# Fitting a minibinder to a GIY-YIG nuclease superfamily protein

The surface this binder covers has two parts: a stretch of β-sheet rich in hydrophobic side chains, and a helical face that mixes nonpolar and polar groups. It belongs to a GIY-YIG nuclease superfamily protein from Hyphomicrobiales, and the sequence here may be just one domain of that protein.

Target sequence: MDGAYVYILKCADGSYYAGTARDGLQRRVDEHNAGSFGGYTALRRPVALVFSQWFERVTDAIAAERQIKGWSRAKRKL

The starting design is an 86-residue minibinder: DEEKELIEMILDTAFSFFAKHSDEKDAKVKFELPFPGKTSVKVELSLKPDGYKLIVSSIKSIKTSDLDKDVSVKTLADKVAKVLNQ

Backbone model:
């Protein structure tokens, strides 16, 4: 079965970023802090891992990520 | 606190997962909260016929709660945040 992590990073400005990773979660966090993804997290470094959850099915991970991103957009607090 | 608000959102996502799997007696979610500067917390929330089982663990403690079907996200988040902030 293919699975994935859903994770949340806390950015330097106190905002949160949600993403997925198939494996290598710490490597993914290191890539964000190196600026490899550019965009939101690169401009708000350093970022720190504050949540991770492994899903056995990648489709469940995608659904969870979308719900988390929808929540943060609606709340504007993140 | 801002950590509690994040925990509430995560638990809302877990409840949505359980709604999709409501006929599964074994349904559970497991996640970690490795907030820098705090003791890392592991959470397991299990769907049961009469409610939920919540296990919140860290290097300092393991807290187990059996909760009714009508438990609120705020109540669950309080229990998790209490361990995170001890």
């Amino acid at each position: 079965m293919d699975g994935a992590y859903v994770y949340i990073l806390k950015c330097a400005d106190g905002s949160y970023y949600a993403g997925t990773a198939r494996d290598g979660l710490q490597r993914r966090v290191d890539e964000h802090n190196a600026g490899s993804f550019g965009g939101y997290t690169a401009l708000r470094r350093p970022v720190a891992l504050v949540f991770s959850q492994w899903f056995e099915r990648v489709t469940d991970a995608i659904a969870a990520e979308r719900q988390i991103k929808g929540w943060s957009r609606a709340k504007r607090k993140l | 606190d801002e950590e509690k608000e994040l925990i509430e959102m995560i638990l809302d996502t877990a409840f949505s997962f359980f709604a999709k799997h409501s006929d599964e007696k074994d349904a559970k979610v497991k996640f970690e909260l490795p907030f820098p500067g705090k003791t890392s917390v592991k959470v397991e929330l299990s769907l049961k016929p009469d409610g939920y089982k919540l296990i919140v663990s860290s290097i300092k403690s393991i807290k187990t709660s059996d909760l009714d079907k009508d438990v609120s996200v705020k109540t669950l988040a309080d229990k998790v945040a209490k361990v995170l902030n001890q």

The binder's first helix lies across both parts of the site, while its first strand and the following loop run along the target's sheet. All the structures and outcomes described here are computed, and none has been checked in the laboratory. Each step mutates the working design, meaning the best one so far. Mutated residues always belong to the binder.

## 1. M9V+F31K

Met9 in the helix rests against the target's Ile68 and Trp71, and Phe31 in the strand against its Phe51 and Gln53. What happens when they become valine and lysine?

The variant badly underperforms in silico, with no reliable binding pose. A shorter side chain at 9 and a charge at 31 could each spoil hydrophobic packing.

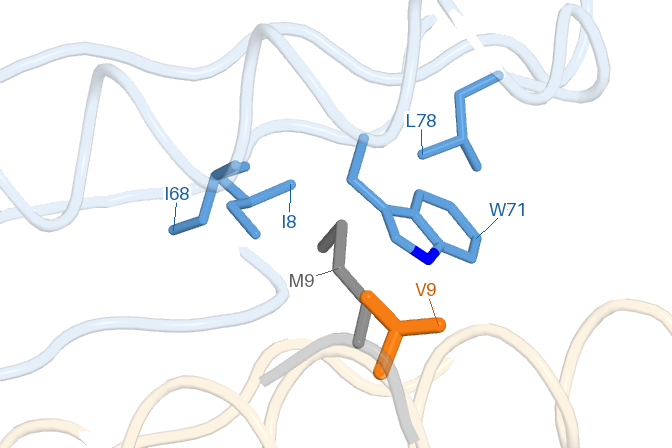
M9V overlaid on the earlier pose, with the old side chain gray, the new one orange, and target Ile8, Ile68, Trp71 and Leu78 blue. In every panel, a dashed line is a polar contact in that particular model; some don't hold up in repeat predictions, and the text doesn't count them.

## 2. E5V+I10K

In the helix, Glu5 leans on the target's Trp71 and Ile10 on its Phe51. How does removing one charge and adding another play out?

The pair is predicted to diminish binding sharply, and the binder's placement becomes uncertain. Burying lysine against an oily patch is a plausible cause, though it is not tested alone.

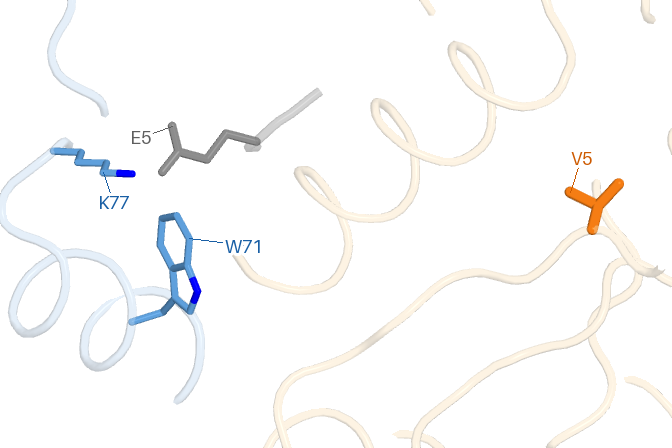
E5V on the earlier pose, with target Trp71 and Lys77.

## 3. E2P+E32N

Glu2 in the helix forms a salt bridge with the target's Lys10, and Glu32 in the strand shares a backbone hydrogen bond with its Ser52. What do proline and asparagine do here?

By the model, this variant is far less likely to bind. No dependable complex emerges to show which mutation is responsible.

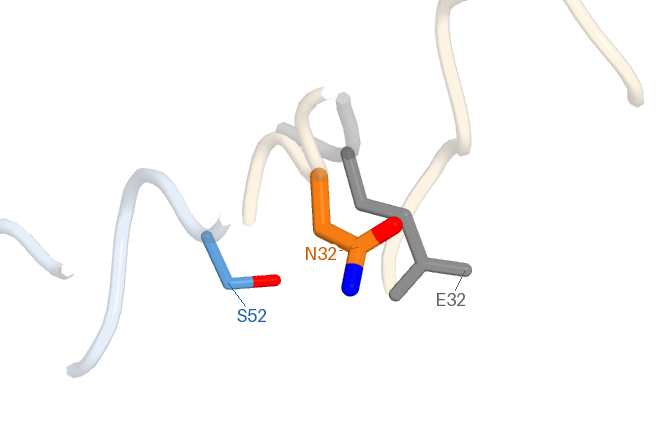
E32N on the earlier pose, with target Ser52.

## 4. L6E+M9F

Helix residue Leu6 sits against the target's Ile8 and Tyr16, a turn from where Met9 meets its Ile68 and Trp71. What if one becomes acidic and the other aromatic?

The result is far inferior by the score and lacks a convincing pose. Glutamate may be costly to bury, and a rigid ring may not fit where methionine does.

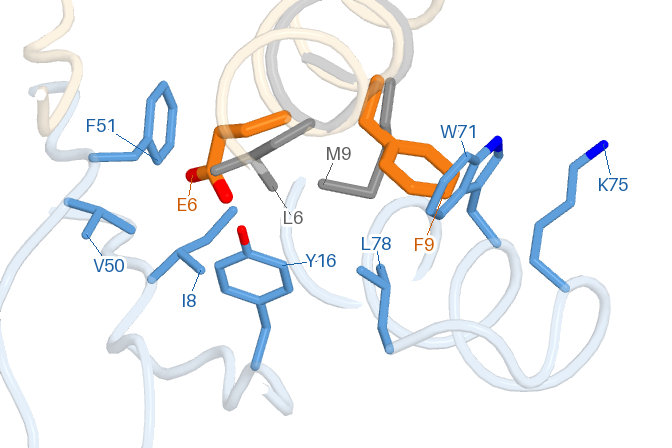
M9F and L6E on the earlier pose, with target Ile8, Tyr16, Val50, Phe51, Trp71, Lys75 and Leu78.

## 5. E32N

Glu32 bonds to the target's Ser52 through its backbone. What follows from changing only this side chain?

Predicted binding diminishes greatly. Asn32 loses the hydrogen bond and merely grazes the target's Val50. Asparagine is a poor strand former, so it may unsettle the backbone geometry that pairing needs.

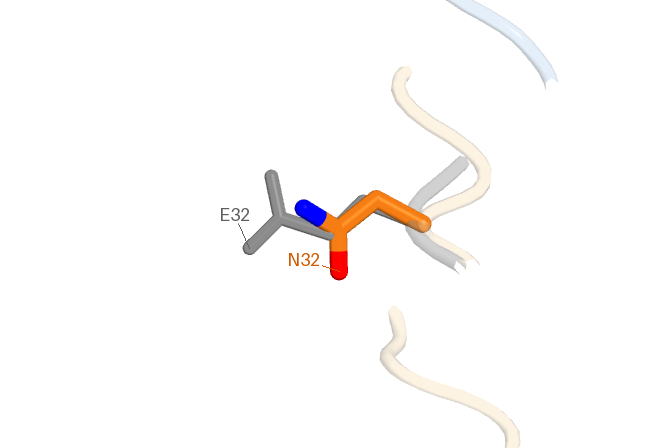
E32N, with the old binder laid onto the new pose.

## 6. M9Y+P36E

Met9 touches the target's Ile68 and Trp71, while Pro36 in the loop touches its Ala48. How do tyrosine and glutamate compare?

They underperform by a wide margin in silico, leaving no trustworthy pose. Crowding at 9 or a loosened loop could account for it.

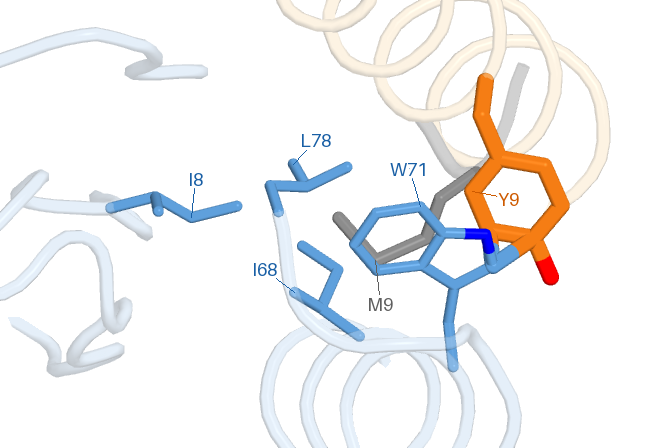
M9Y with target Ile8, Ile68, Trp71 and Leu78.

## 7. D12N+F17A

Two helix residues make only glancing contact: Asp12 with the target's Gln67 and Trp71, and Phe17 with its Asp60. What comes of neutralizing one and trimming the other?

The model finds binding much less likely and cannot place the binder with confidence. Such light contacts do not explain so large an effect.

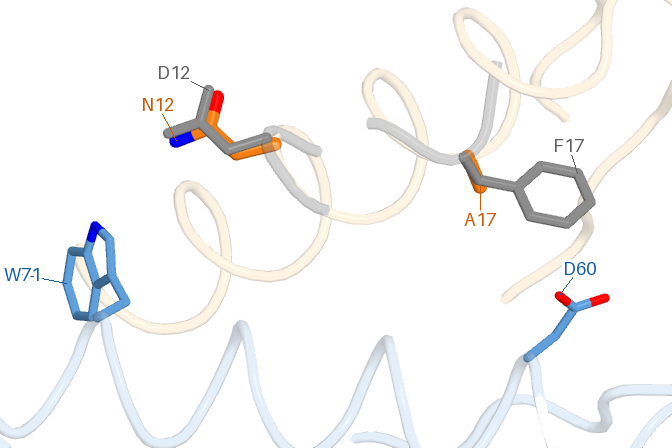
F17A and D12N on the earlier pose, with target Asp60 and Trp71.

## 8. F31L+F35W

Phe31 covers the target's Phe51 and Gln53, and Phe35 in the loop covers its Val50. What if the first shrinks and the second grows?

By the score, the variant is greatly inferior, and its pose is unresolved. Both replacements are hydrophobic, which suggests that shape matters at one or both sites.

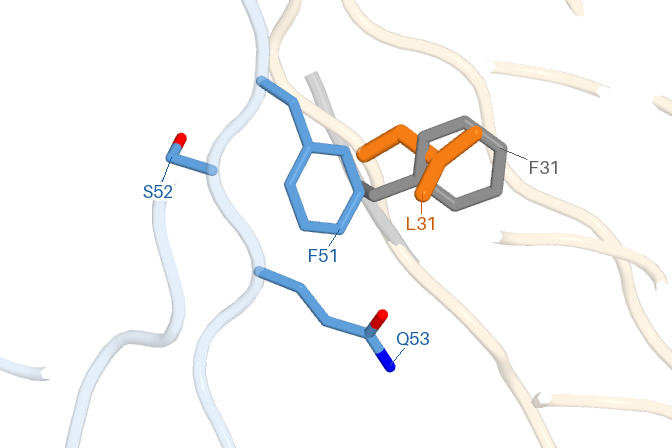
F31L on the earlier pose, with target Phe51, Ser52 and Gln53.

## 9. E5D+T13V

Along the helix, Glu5 lies against the target's Trp71, and Thr13 against its Ala64 and Gln67. How do aspartate and valine fare?

This variant outperforms the starting design in silico and becomes the working design. Val13 keeps threonine's partners, Asp5 scarcely reaches Trp71, and the binder's Leu6 now meets that ring. Valine swaps a hydroxyl for a methyl group at nearly the same size, which probably suits nonpolar Ala64, but either mutation could supply the gain.

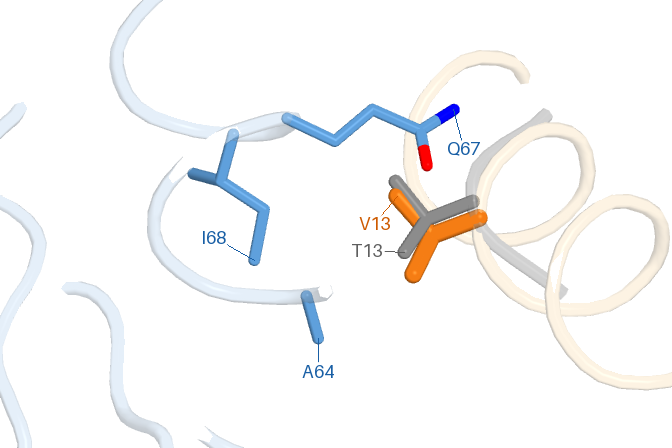
T13V with target Ala64, Gln67 and Ile68.

## 10. E2P

In the working design, Glu2 pairs with the target's Lys10 and rests on its Tyr16. What does proline do by itself?

It is predicted to diminish binding severely. The salt bridge disappears and Pro2 only brushes Tyr16, presumably because it has neither glutamate's reach nor its polar tip.

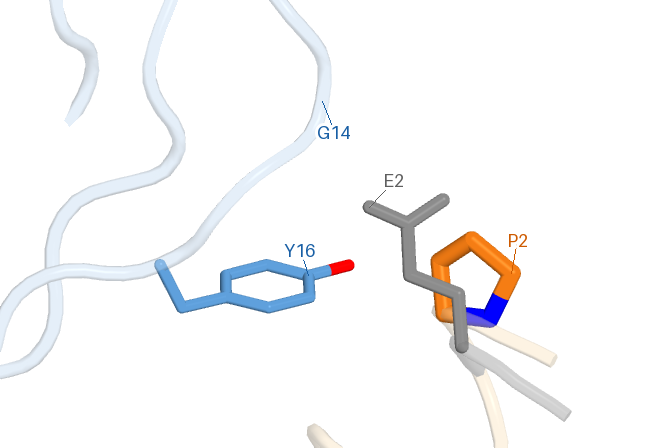
E2P with target Gly14 and Tyr16, the old binder laid onto the new pose.

## 11. V13Y+E32T

Val13 contacts the target's Ala64 and Gln67, and Glu32 pairs with its Ser52 backbone. What is the effect of a large ring at 13 and a strand-favoring threonine at 32?

The combination underperforms heavily in silico. Thr32 retains the backbone bond, Tyr13 adds the target's Trp71 to its partners, and Pro34 gains the target's Phe51. However, the binder's Leu6 leaves Trp71, and its Phe17 and His21 lose their hold on the target's Asp60. Tyrosine's bulk may be levering the helix out of position.

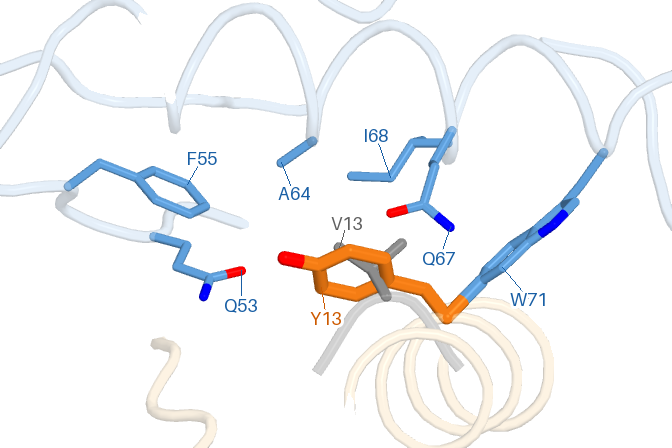
V13Y with target Gln53, Phe55, Ala64, Gln67, Ile68 and Trp71.

## 12. I10Q+L33M

Ile10 from the helix and Leu33 from the strand converge on the target's Phe51. How does that ring take to glutamine and methionine?

Binding becomes far less likely, by the model, with no clear docking arrangement. A polar amide in this hydrophobic cluster is one possible reason, and methionine's different shape another.

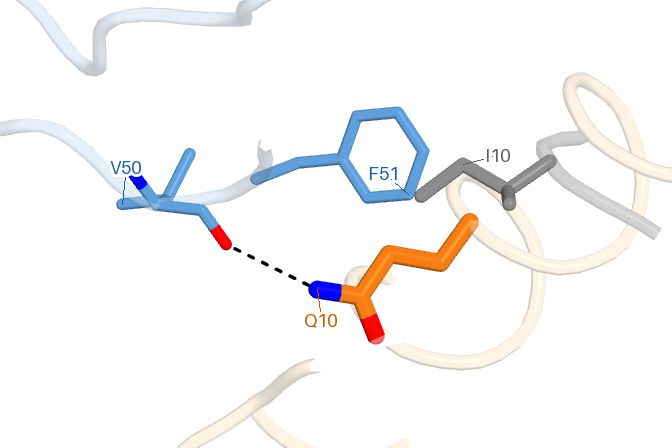
I10Q with target Val50 and Phe51.

## 13. M9F

Met9 spans the target's Ile68 and Trp71. What happens when phenylalanine is the only mutation?

The design is much inferior by the score. The binder shifts, and Phe9 keeps Ile68 but loses Trp71. Methionine's long, flexible chain seems to fit in a way the ring cannot, which would also agree with the valine and tyrosine variants.

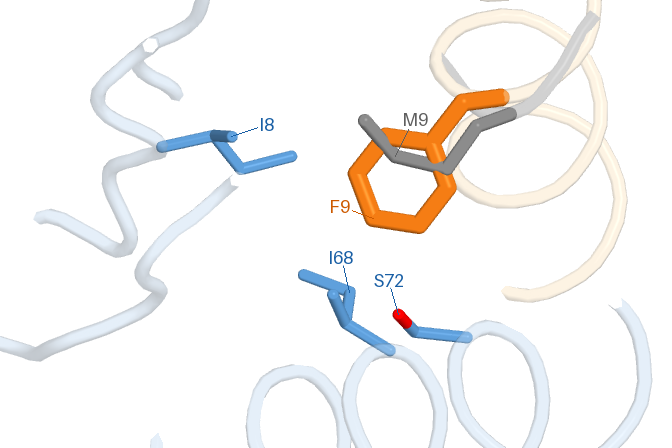
M9F with target Ile8, Ile68 and Ser72, the old binder laid onto the new pose.

## 14. E32N+D66V

Glu32 bonds to the target's Ser52, whereas Asp66, in the binder's fourth strand, has no consistent target partner. How does asparagine at 32 behave alongside valine at 66?

In silico the pair underperforms drastically, and no credible pose is found. Asn32 could be enough to explain this, so the effect of Val66 remains unknown.

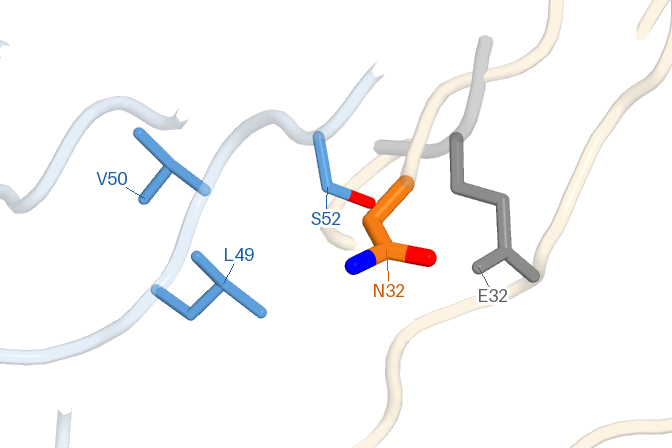
E32N on the earlier pose, with target Leu49, Val50 and Ser52.

## 15. V13E+H21R

Val13 sits on the target's Ala64 and Gln67, and further along the helix His21 hydrogen-bonds to its Asp60. What if both positions carry a charge?

A steep drop in binding is predicted, without a reliable complex. Arginine could in principle pair with Asp60, so partly burying glutamate looks the likelier problem, though the two are not separated.

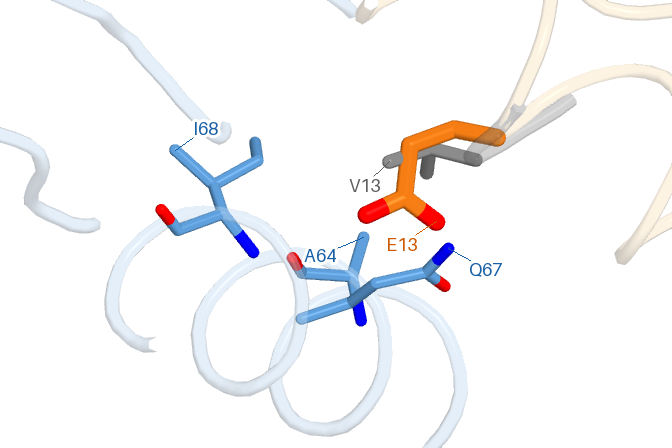
V13E on the earlier pose, with target Ala64, Gln67 and Ile68.

## 16. P34A

Just past the strand, loop residue Pro34 nestles against the target's Leu49 and Val50. What changes with alanine?

The mutation is predicted to boost binding and joins the working design. Ala34 makes a backbone hydrogen bond with Val50, although the binder's Leu6 and Pro36 lose contact with the target's Trp71 and Ala48, respectively. Proline has no backbone NH, so supplying one probably extends the strand pairing.

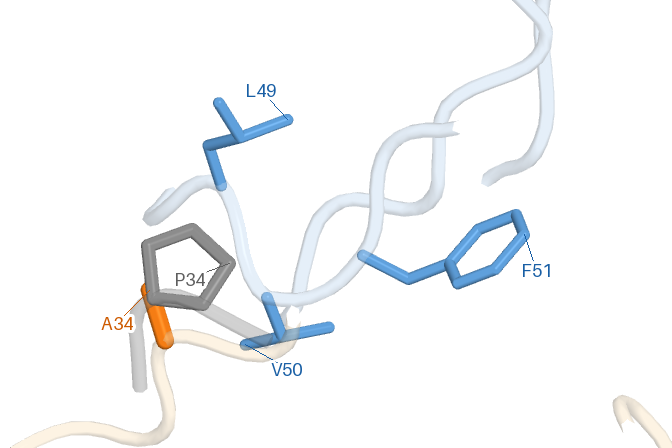
P34A with target Leu49, Val50 and Phe51.

## 17. F17K

Phe17 in the helix now lies against the target's acidic Asp60. How does a positively charged lysine compare?

By the model, the variant is much less likely to bind. Lys17 does form a salt bridge with Asp60, and Leu6 regains the target's Trp71, but hydrogen bonds from Glu2 to the target's Tyr16 and from Ser16 to its Gln67 vanish. The ion pair apparently cannot repay the loss of those bonds and the ring's packing.

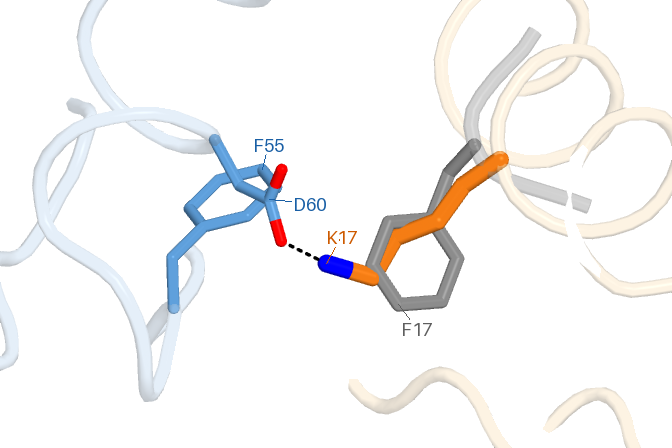
F17K with target Phe55 and Asp60.

## What this target wants from a binder

The best design overall comes from step 16 and carries E5D+T13V+P34A. It outperforms the start in silico, and its interface is predicted with confidence.

Final sequence: DEEKDLIEMILDVAFSFFAKHSDEKDAKVKFELAFPGKTSVKVELSLKPDGYKLIVSSIKSIKTSDLDKDVSVKTLADKVAKVLNQ

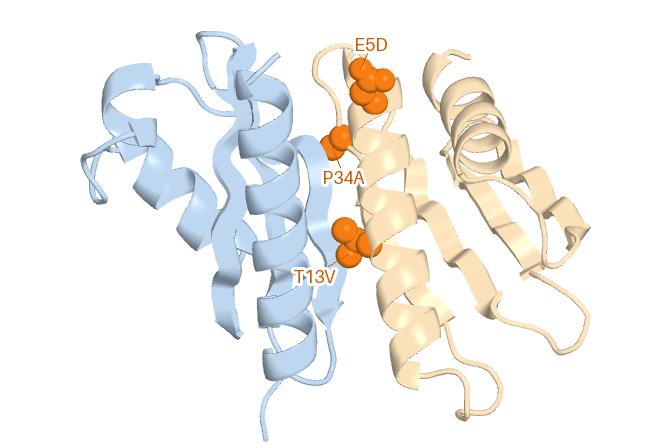
The final complex, with the target pale blue, the binder pale orange, and side chains that differ from the start as orange spheres.

Along the target's sheet, the predictions favor backbone pairing, from binder position 32 to Ser52 and from 34 to Val50. Glutamate suits the first, and alanine, with its free NH, the second. They also favor keeping Ile10, Phe31 and Leu33 around the target's Phe51, Phe35 on its Val50, and Leu6 on its Ile8 and Tyr16, although these hydrophobic residues are only ever mutated in pairs.

On the binder's helix, the model prefers flexible methionine at 9 against the target's Ile68 and Trp71, and probably a small nonpolar residue at 13 beside its Ala64. Phenylalanine at 17 is favored over lysine despite the nearby acid. Glu2, Ser16 and His21 add hydrogen bonds to the target's Tyr16, Gln67 and Asp60, respectively.

The clearest things to avoid, by these predictions, are proline at 2, phenylalanine at 9, lysine at 17 and asparagine at 32. The paired mutations also caution against charged or polar side chains in the hydrophobic center, and against bulk or charge at 13.